A binder for this face of Glutaredoxin 3, from Eubacterium, had to cover a short strand where acidic and hydrophobic side chains lay side by side, flanked by helices bearing both kinds of charge. Burying such a surface means replacing the water around its polar groups with suitable partners.

Target sequence: MQNRKITLYTWPHCPFCISAKRLLKARGLQYEDYNILGKSAEKEDLIAKTGQTTVPYIFFDDELIGGYSELAALDDSGKLAEIFGK

Starting nanobody: QVQLVESGGGLVQAGGSLRLSCTASGRTSSITSVAWFRQAPGKERDRVSAISFSLDFEWYHDSVKGRFTISRDNAKNTVYLQMNSLKPEDTAVYYCAAQDSSSSSRFFVYAYWGQGTQVTVSS

Predicted starting complex, target first:
Amino acid sequence: MQNRKITLYTWPHCPFCISAKRLLKARGLQYEDYNILGKSAEKEDLIAKTGQTTVPYIFFDDELIGGYSELAALDDSGKLAEIFGK
Amino acid sequence: QVQLVESGGGLVQAGGSLRLSCTASGRTSSITSVAWFRQAPGKERDRVSAISFSLDFEWYHDSVKGRFTISRDNAKNTVYLQMNSLKPEDTAVYYCAAQDSSSSSRFFVYAYWGQGTQVTVSS
Repeated sequence: MQNRKITLYTWPHCPFCISAKRLLKARGLQYEDYNILGKSAEKEDLIAKTGQTTVPYIFFDDELIGGYSELAALDDSGKLAEIFGK
Repeated sequence: QVQLVESGGGLVQAGGSLRLSCTASGRTSSITSVAWFRQAPGKERDRVSAISFSLDFEWYHDSVKGRFTISRDNAKNTVYLQMNSLKPEDTAVYYCAAQDSSSSSRFFVYAYWGQGTQVTVSS
């Protein structure tokens, strides 16, 4: 069982959202993906809580990592593999 | 409750340096990460850098990588943002924010925010 839950809030056509999912799949990491396209109330709630205005929103367990840039940095540094014991 | 106080902002010439401090007080043991955000007039608020205590990593936006360094002094409950080689486009109000594992919300969010400190970089 994966030691941390990964949750994404995404728009299906967003290039960074697509890239985030591809990266996670390439690393064998499971994630839940919530499509929030057209769900302005949910997007406004995320902005208010996170201070981030752009998709994807990426959480490890309940901690906001950020978007694709943050995920990619963890991967490039080898820290993503370390966090998930890969 | 946690209070965050930023300090270290000011006016500086391009190419100069500033160090911002974010000092936490109160019940700080549940803080899992601290991030620096900045907002220029008429712009969206952007996350510039973050340090995760729970995941043990630091992150930098590409626009500041190599110029800014985030660090923590546990003894002082303080997170620093060392800003070197400053550019006029770095001009903004800088906020620190903290994620809290004890929050009752659906996920850890930035539950605590400082008041902001102005950084102005003149050409």

All structures and binding effects described here were computed, and however plausible, they remain unmeasured predictions. Numbering runs sequentially along each chain, with no antibody scheme.

Initially, CDR2 met target Glu63 and the region around Leu74 and Lys79, CDR3 lay across target Lys49, Asp62 and Leu64, and framework Arg47 paired with target Glu70. Each round mutated the parent sequence, the best binder up to that point.

Round 1, Val109→Ala in CDR3, ranked better and became the parent sequence. Valine had rested against target Lys49, whereas alanine sat against Thr50 and Leu64, suggesting that the smaller side chain let the loop settle differently. Binder Trp59 also gained a hydrogen bond to target Ser69.

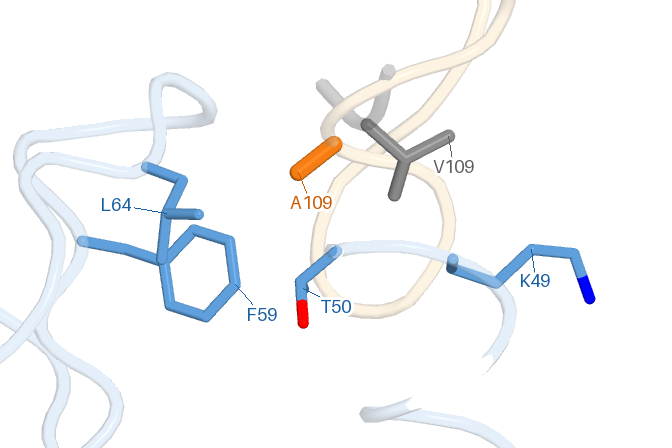
Val109→Ala near target Lys49, Thr50 and Leu64, with the old side chain gray, the new one orange and target residues blue. Each close-up shows one of several predicted models, with close polar atoms joined by dashes; the description keeps to bonds found in a majority of the models.

In round 2, Leu55→Tyr + Phe108→Tyr + Tyr110→Lys was predicted to stabilize the complex and was carried forward. In CDR2, Tyr55 kept leucine's contacts with target Glu63 and Ile83 and added Arg4, Phe60 and Ile65. In CDR3, Tyr108 extended from target Lys49 to Tyr9, Leu46 and Phe59, and hydrogen-bonded to Asp45. Lys110 gave up most of its predecessor's contacts, but binder Ala109 and Ala111 formed backbone hydrogen bonds with target Asp62 and Lys49, respectively. Broader aromatic packing and a shifted loop may both have contributed.

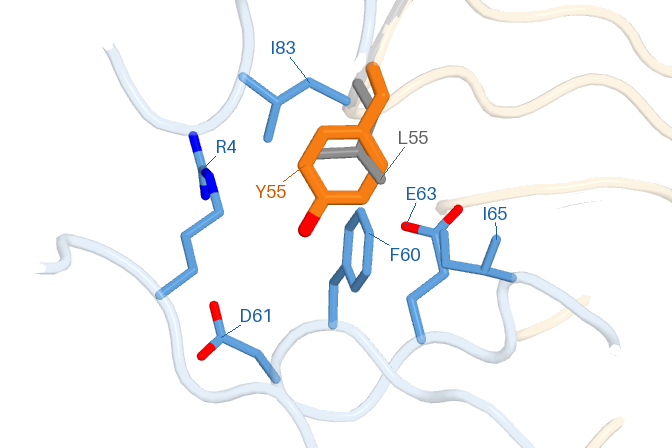
Leu55→Tyr with target Arg4, Phe60, Glu63, Ile65 and Ile83.

Round 3, Thr32→Val + Ser52→Gly, ranked far worse. Thr32 in CDR1 had only grazed target Glu63, while Ser52 in CDR2 had hydrogen-bonded to it. The variant could not be placed reliably, so loss of that bond was only a possible cause.

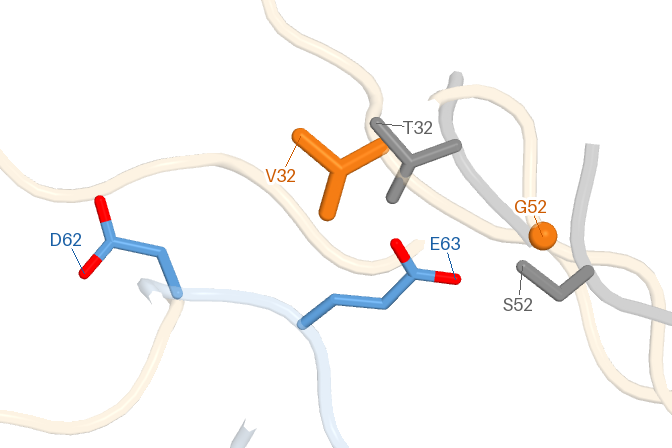
Thr32→Val + Ser52→Gly near target Asp62 and Glu63.

Thr32→Ser + Phe107→Met + Ala109→Ser ranked worse in round 4. Binder positions 32 and 107 remained marginal, and Ser109 kept the backbone pairing with target Asp62 while adding a hydrogen bond and packing there. The contacts did not explain the decline.

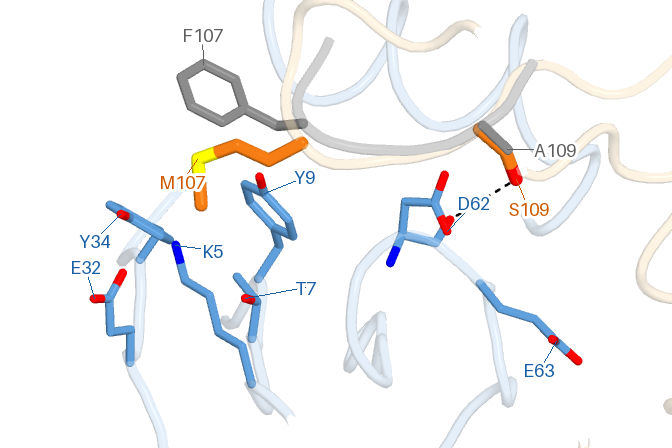
Phe107→Met + Ala109→Ser with target Tyr9, Tyr34 and Asp62.

Round 5 tried Tyr55→Leu + Ser101→Phe + Tyr108→Lys, which was predicted to destabilize the complex greatly. Leu55 retained only target Glu63 and Ile83, and Lys108 merely brushed target Lys49. Although Phe101 in CDR3 leaned on target Asp62, binder Gln99 and Ala109 lost their hydrogen bonds to the strand's backbone, suggesting a loosened loop as well as thinner packing.

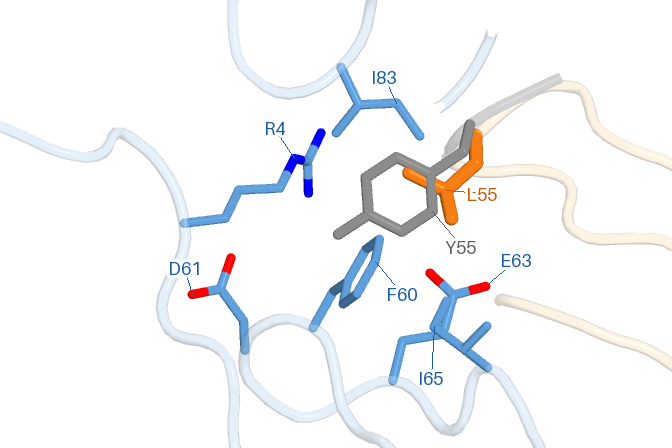
Tyr55→Leu with target Arg4, Phe60, Glu63 and Ile83.

In round 6, Ser33→His + Ser54→Tyr + Phe57→Ser ranked far worse. Ser33 had lain at the edge of target Glu63, Ser54 had hydrogen-bonded to it, and Phe57 had covered target Ala73 and Leu74. No dependable pose emerged, though crowding the glutamate and uncovering the hydrophobic patch were both plausible costs.

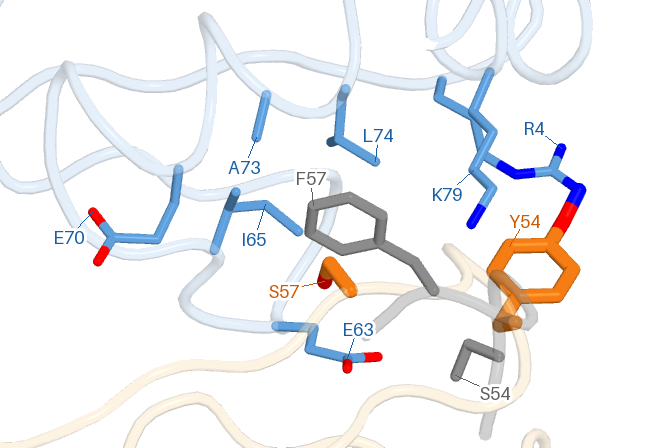
Ser54→Tyr + Phe57→Ser near target Glu63, Ala73 and Leu74.

Tyr55→Gly + Asp56→Pro + Tyr108→Gly, in round 7, also ranked far worse, and its binding geometry was uncertain. The glycines removed both broadly packed rings, while proline may have distorted CDR2 where the Asp56 backbone had bonded to target Lys79.

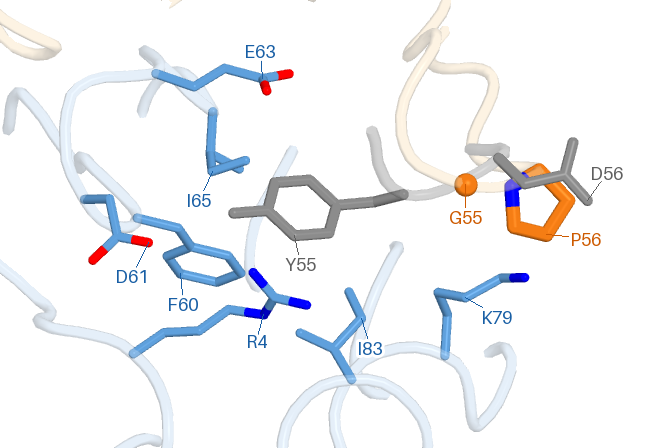
Tyr55→Gly + Asp56→Pro, laid onto the parent's pose, near target Phe60, Glu63, Lys79 and Ile83.

For round 8, Phe57→Tyr + Tyr108→Arg, the prediction was a strongly destabilized complex. Tyr57 kept target Leu74 but exchanged Ala73 for Ile65. Arg108 left the patch around target Tyr9, Leu46 and Phe59 for Asp61 and Asp62, perhaps drawn by their charge. Either change could have been responsible.

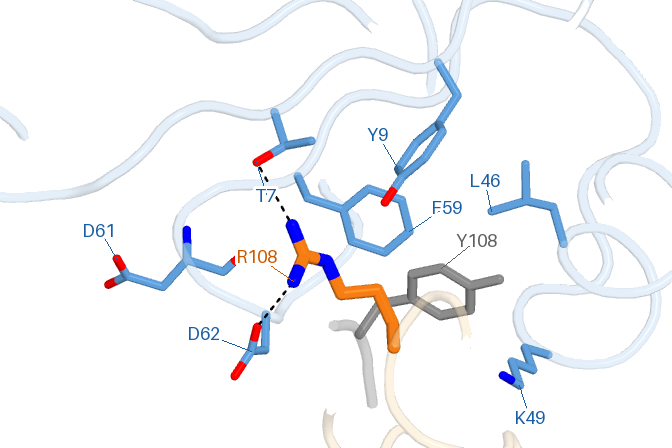
Tyr108→Arg with target Tyr9, Leu46, Phe59, Asp61 and Asp62.

Round 9, Asp56→Tyr + Phe57→Ile + Trp59→Asn, ranked far worse. The nanobody adopted a different pose, in which position 56 lost its bond to target Lys79 and Ile57 touched target Ile65 and Leu74. Where Trp59 had covered target Ser69 and Glu70, Asn59 bonded to the target's Leu64 backbone. The lost CDR2 rings may have helped set the original orientation.

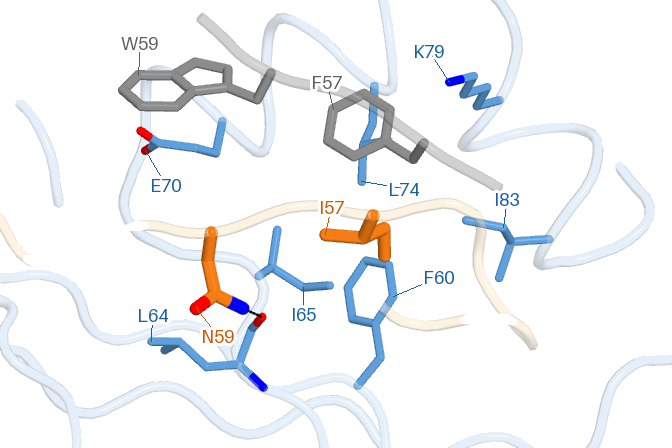
Phe57→Ile + Trp59→Asn near target Leu64, Ile65, Glu70 and Leu74.

The single mutation of round 10, Ala109→Phe, was predicted to destabilize the complex severely. The ring found target Lys49, Thr50, Phe59 and Leu64, but the backbone pairing with Asp62 disappeared, and binder Tyr108 lost target Tyr9, Asp45 and Leu46. Bulk here apparently displaced the loop, consistent with alanine outranking valine earlier.

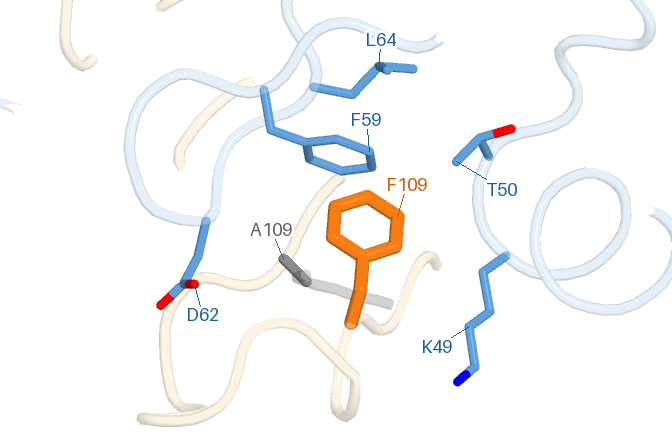
Ala109→Phe with target Lys49, Thr50, Phe59, Asp62 and Leu64.

In round 11, Ser54→Thr + Phe107→Lys ranked better and became the parent sequence. Thr54 preserved the hydrogen bond to target Glu63. Phe107 had made only glancing contacts, whereas Lys107 formed a salt bridge with target Glu42. Trading an underused ring for a complementary charge was a reasonable explanation, though neither mutation was tested alone.

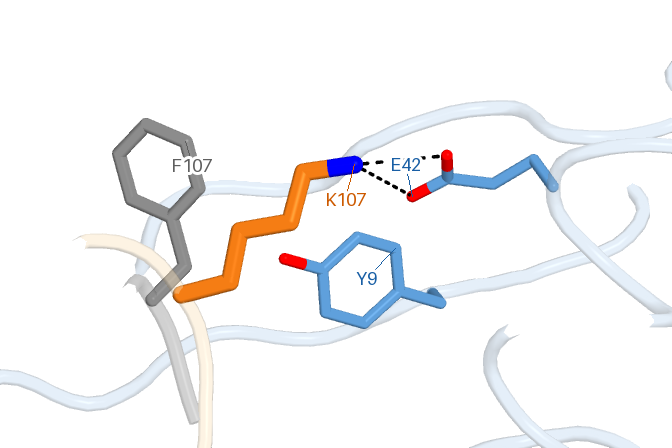
Phe107→Lys beside target Tyr9 and Glu42.

Thr32→Ile + Ser105→Gly + Ala111→Thr, in round 12, was predicted to stabilize the complex and was kept. Ile32 packed against target Glu63, which threonine had scarcely reached. Thr111 still bonded to the backbone of target Lys49, and position 105 had no lasting contact before or after. Binder Ser101 gained a hydrogen bond to target Asp62, so both closer packing and an adjustment of CDR3 may have helped.

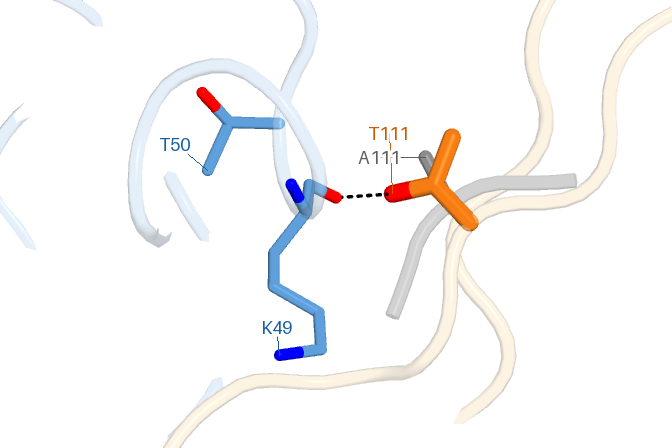
Ala111→Thr beside target Lys49 and Thr50.

Round 13, Ile32→Gln + Thr54→Tyr + Trp59→His, ranked far worse. Gln32 added a hydrogen bond to target Asp62, but Tyr54 lost the one to target Glu63, and His59 kept target Glu70 while losing Ser69. Tyrosine probably held its hydroxyl too far from the backbone to stand in for threonine.

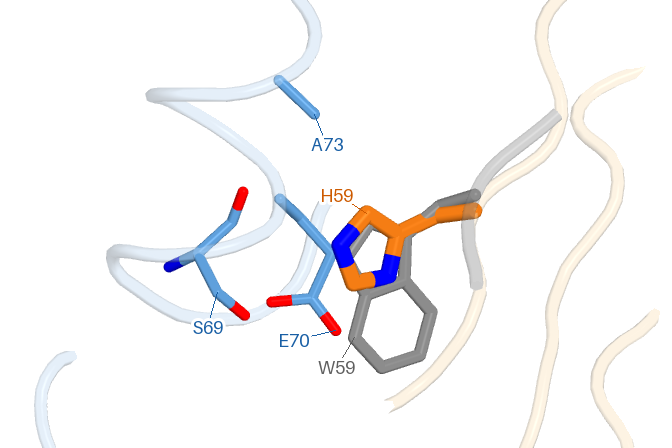
Trp59→His with target Ser69, Glu70 and Ala73.

In round 14, Ser33→Tyr + Ser101→Glu was predicted to destabilize the complex markedly. Tyr33 made fuller contact with target Glu63, but Glu101 replaced a hydrogen bond to target Asp62 with a nearby negative charge. Repulsion between the carboxylates was a likely contributor. Binder Arg47 also switched its hydrogen bond from the target's Ile65 backbone to Gln52.

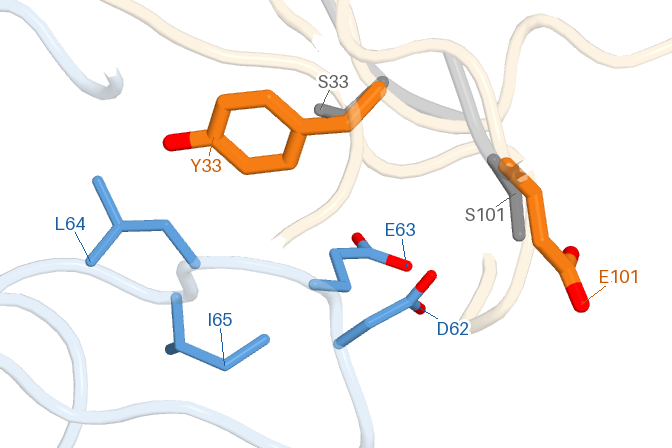
Ser33→Tyr + Ser101→Glu near target Asp62 and Glu63.

Round 15 tested Tyr108→Gly alone, and it ranked about the same, leaving the parent sequence in place. The ring's packing on target Tyr9, Leu46, Lys49 and Phe59 vanished, as did the bond from binder Ser101 to target Asp62. In possible compensation, the glycine backbone bonded to target Lys49, and binder Lys107 settled against target Tyr9, Asp45 and Leu46.

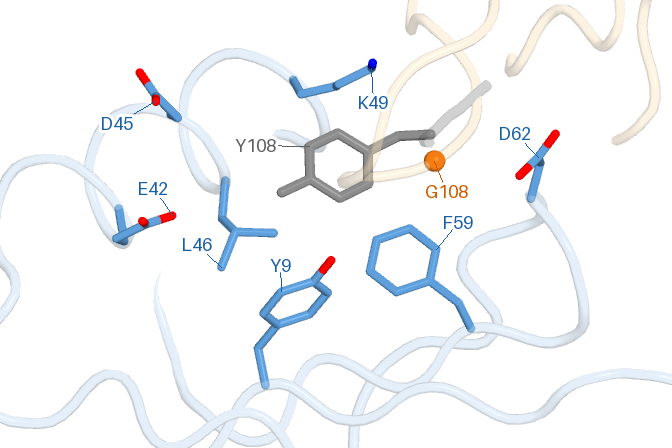
Tyr108→Gly with target Tyr9, Asp45, Leu46, Lys49 and Phe59.

Tyr108→Ala likewise left the ranking essentially unchanged in round 16 and was not adopted. Alanine touched only target Phe59, and binder Ser101 again lost its bond. Despite its extensive contacts, the tyrosine seemed dispensable in this parent sequence.

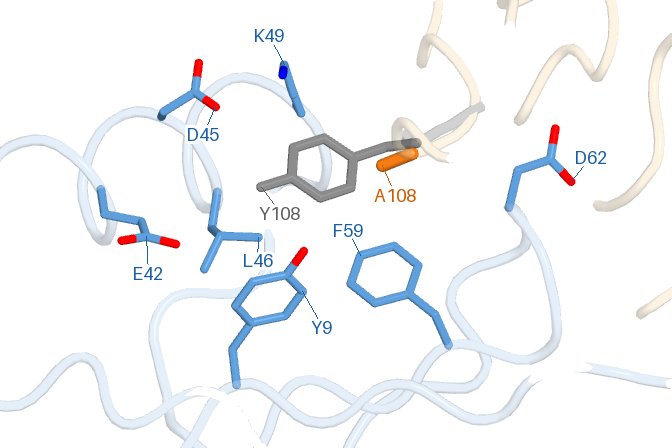
Tyr108→Ala with target Tyr9, Leu46, Lys49 and Phe59.

Round 17, Phe57→Tyr + Gln99→Asn + Ser101→Trp, ranked far worse and gave no trustworthy pose. Phe57 had rested on target Ala73, Leu74 and Lys79, Gln99 had bonded to the target's Leu64 backbone, and Ser101 to target Asp62. An added hydroxyl, a shorter amide or a bulky indole could each have disturbed that arrangement.

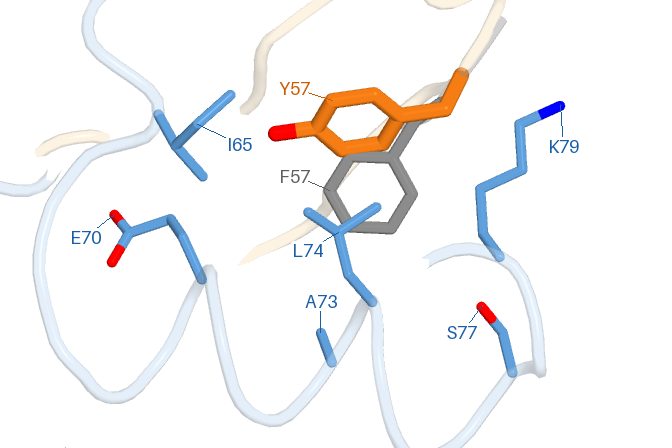
Phe57→Tyr near target Ala73, Leu74 and Lys79.

With Phe57→Tyr + Ser101→Leu + Ser102→Asn, round 18 ranked far worse as well. As in round 8, Tyr57 moved from target Ala73 toward Ile65, hinting that its hydroxyl fitted poorly. Leu101 could not replace serine's hydrogen bond to target Asp62, and Asn102 lost even a faint contact there. Binder Trp59 let go of target Ser69, although binder Tyr55 gained hydrogen bonds.

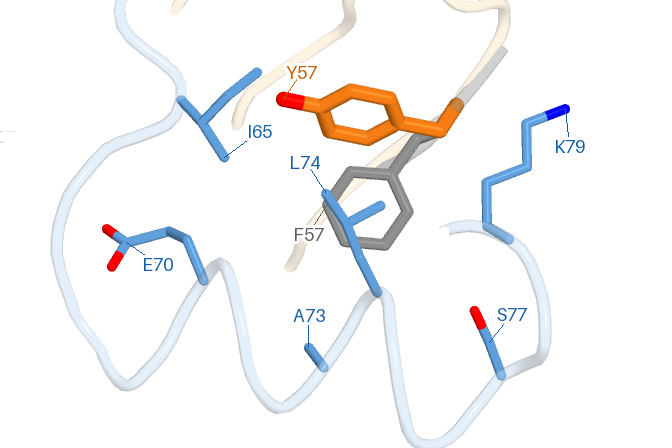
Phe57→Tyr with target Ile65, Ala73, Leu74 and Lys79.

In round 19, Ser33→Thr + Phe57→Trp + Tyr108→Phe ranked worse. Thr33 gained a hydrogen bond to target Glu63, Trp57 additionally reached target Glu70, and Phe108 packed as tyrosine had. However, binder Trp59 and Gln99 lost packing on target Ser69 and Glu63, respectively, so the enlarged side chains may have nudged their neighbors aside.

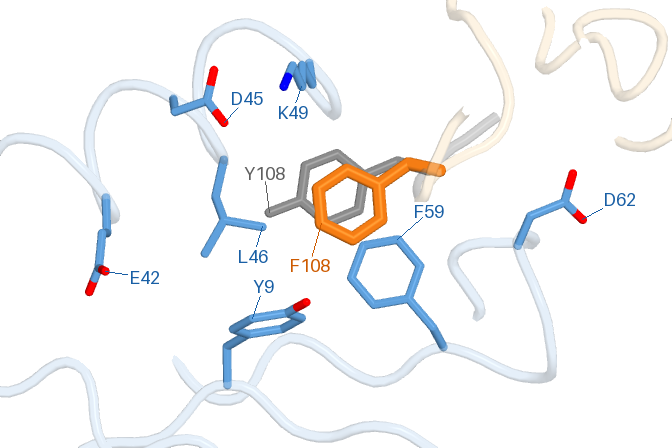
Tyr108→Phe with target Tyr9, Leu46, Lys49 and Phe59.

The best design was the one from round 12, which ranked far better than the start and had a confidently predicted interface. It carried Thr32→Ile + Ser54→Thr + Leu55→Tyr + Ser105→Gly + Phe107→Lys + Phe108→Tyr + Val109→Ala + Tyr110→Lys + Ala111→Thr.

Final sequence: QVQLVESGGGLVQAGGSLRLSCTASGRTSSIISVAWFRQAPGKERDRVSAISFTYDFEWYHDSVKGRFTISRDNAKNTVYLQMNSLKPEDTAVYYCAAQDSSSSGRKYAKTYWGQGTQVTVSS

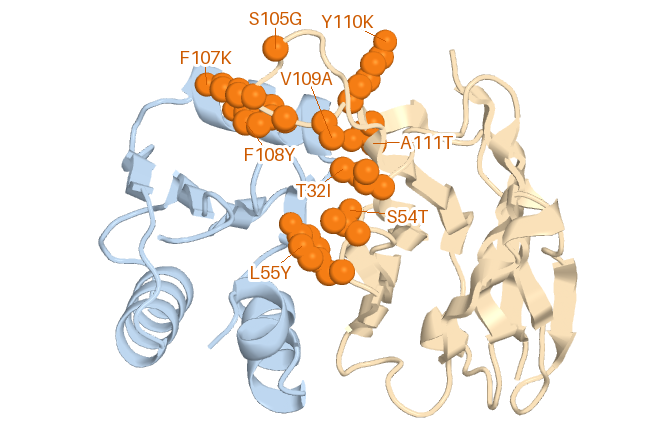
The final complex, with the target pale blue, the binder pale orange and side chains that differ from the start as orange spheres.

Overall, the predictions favored a binder that met the target's acidic strand with small hydrogen-bond donors: Ser52 and serine or threonine at 54 for target Glu63, and Ser101 for target Asp62. Binder Ile32 packed alongside, while Gln99 and Ala109 held the strand's backbone. On the neighboring surface, they favored CDR2 aromatics, with Tyr55 over target Phe60, Ile65 and Ile83, Phe57 on target Ala73 and Leu74, and Trp59 on target Ser69 and Glu70. Framework Arg47 supplied a countercharge for that glutamate. Binder position 108 tolerated very small residues, and lysine suited 107, although its salt bridge did not persist in the final model.

The clearest thing to avoid was bulk at binder position 109, where single mutations favored alanine. The predictions also disfavored variants with tyrosine at 54, a large or acidic residue at 101, or replacements for Phe57 or Trp59, though those mutations were only ever tried alongside others.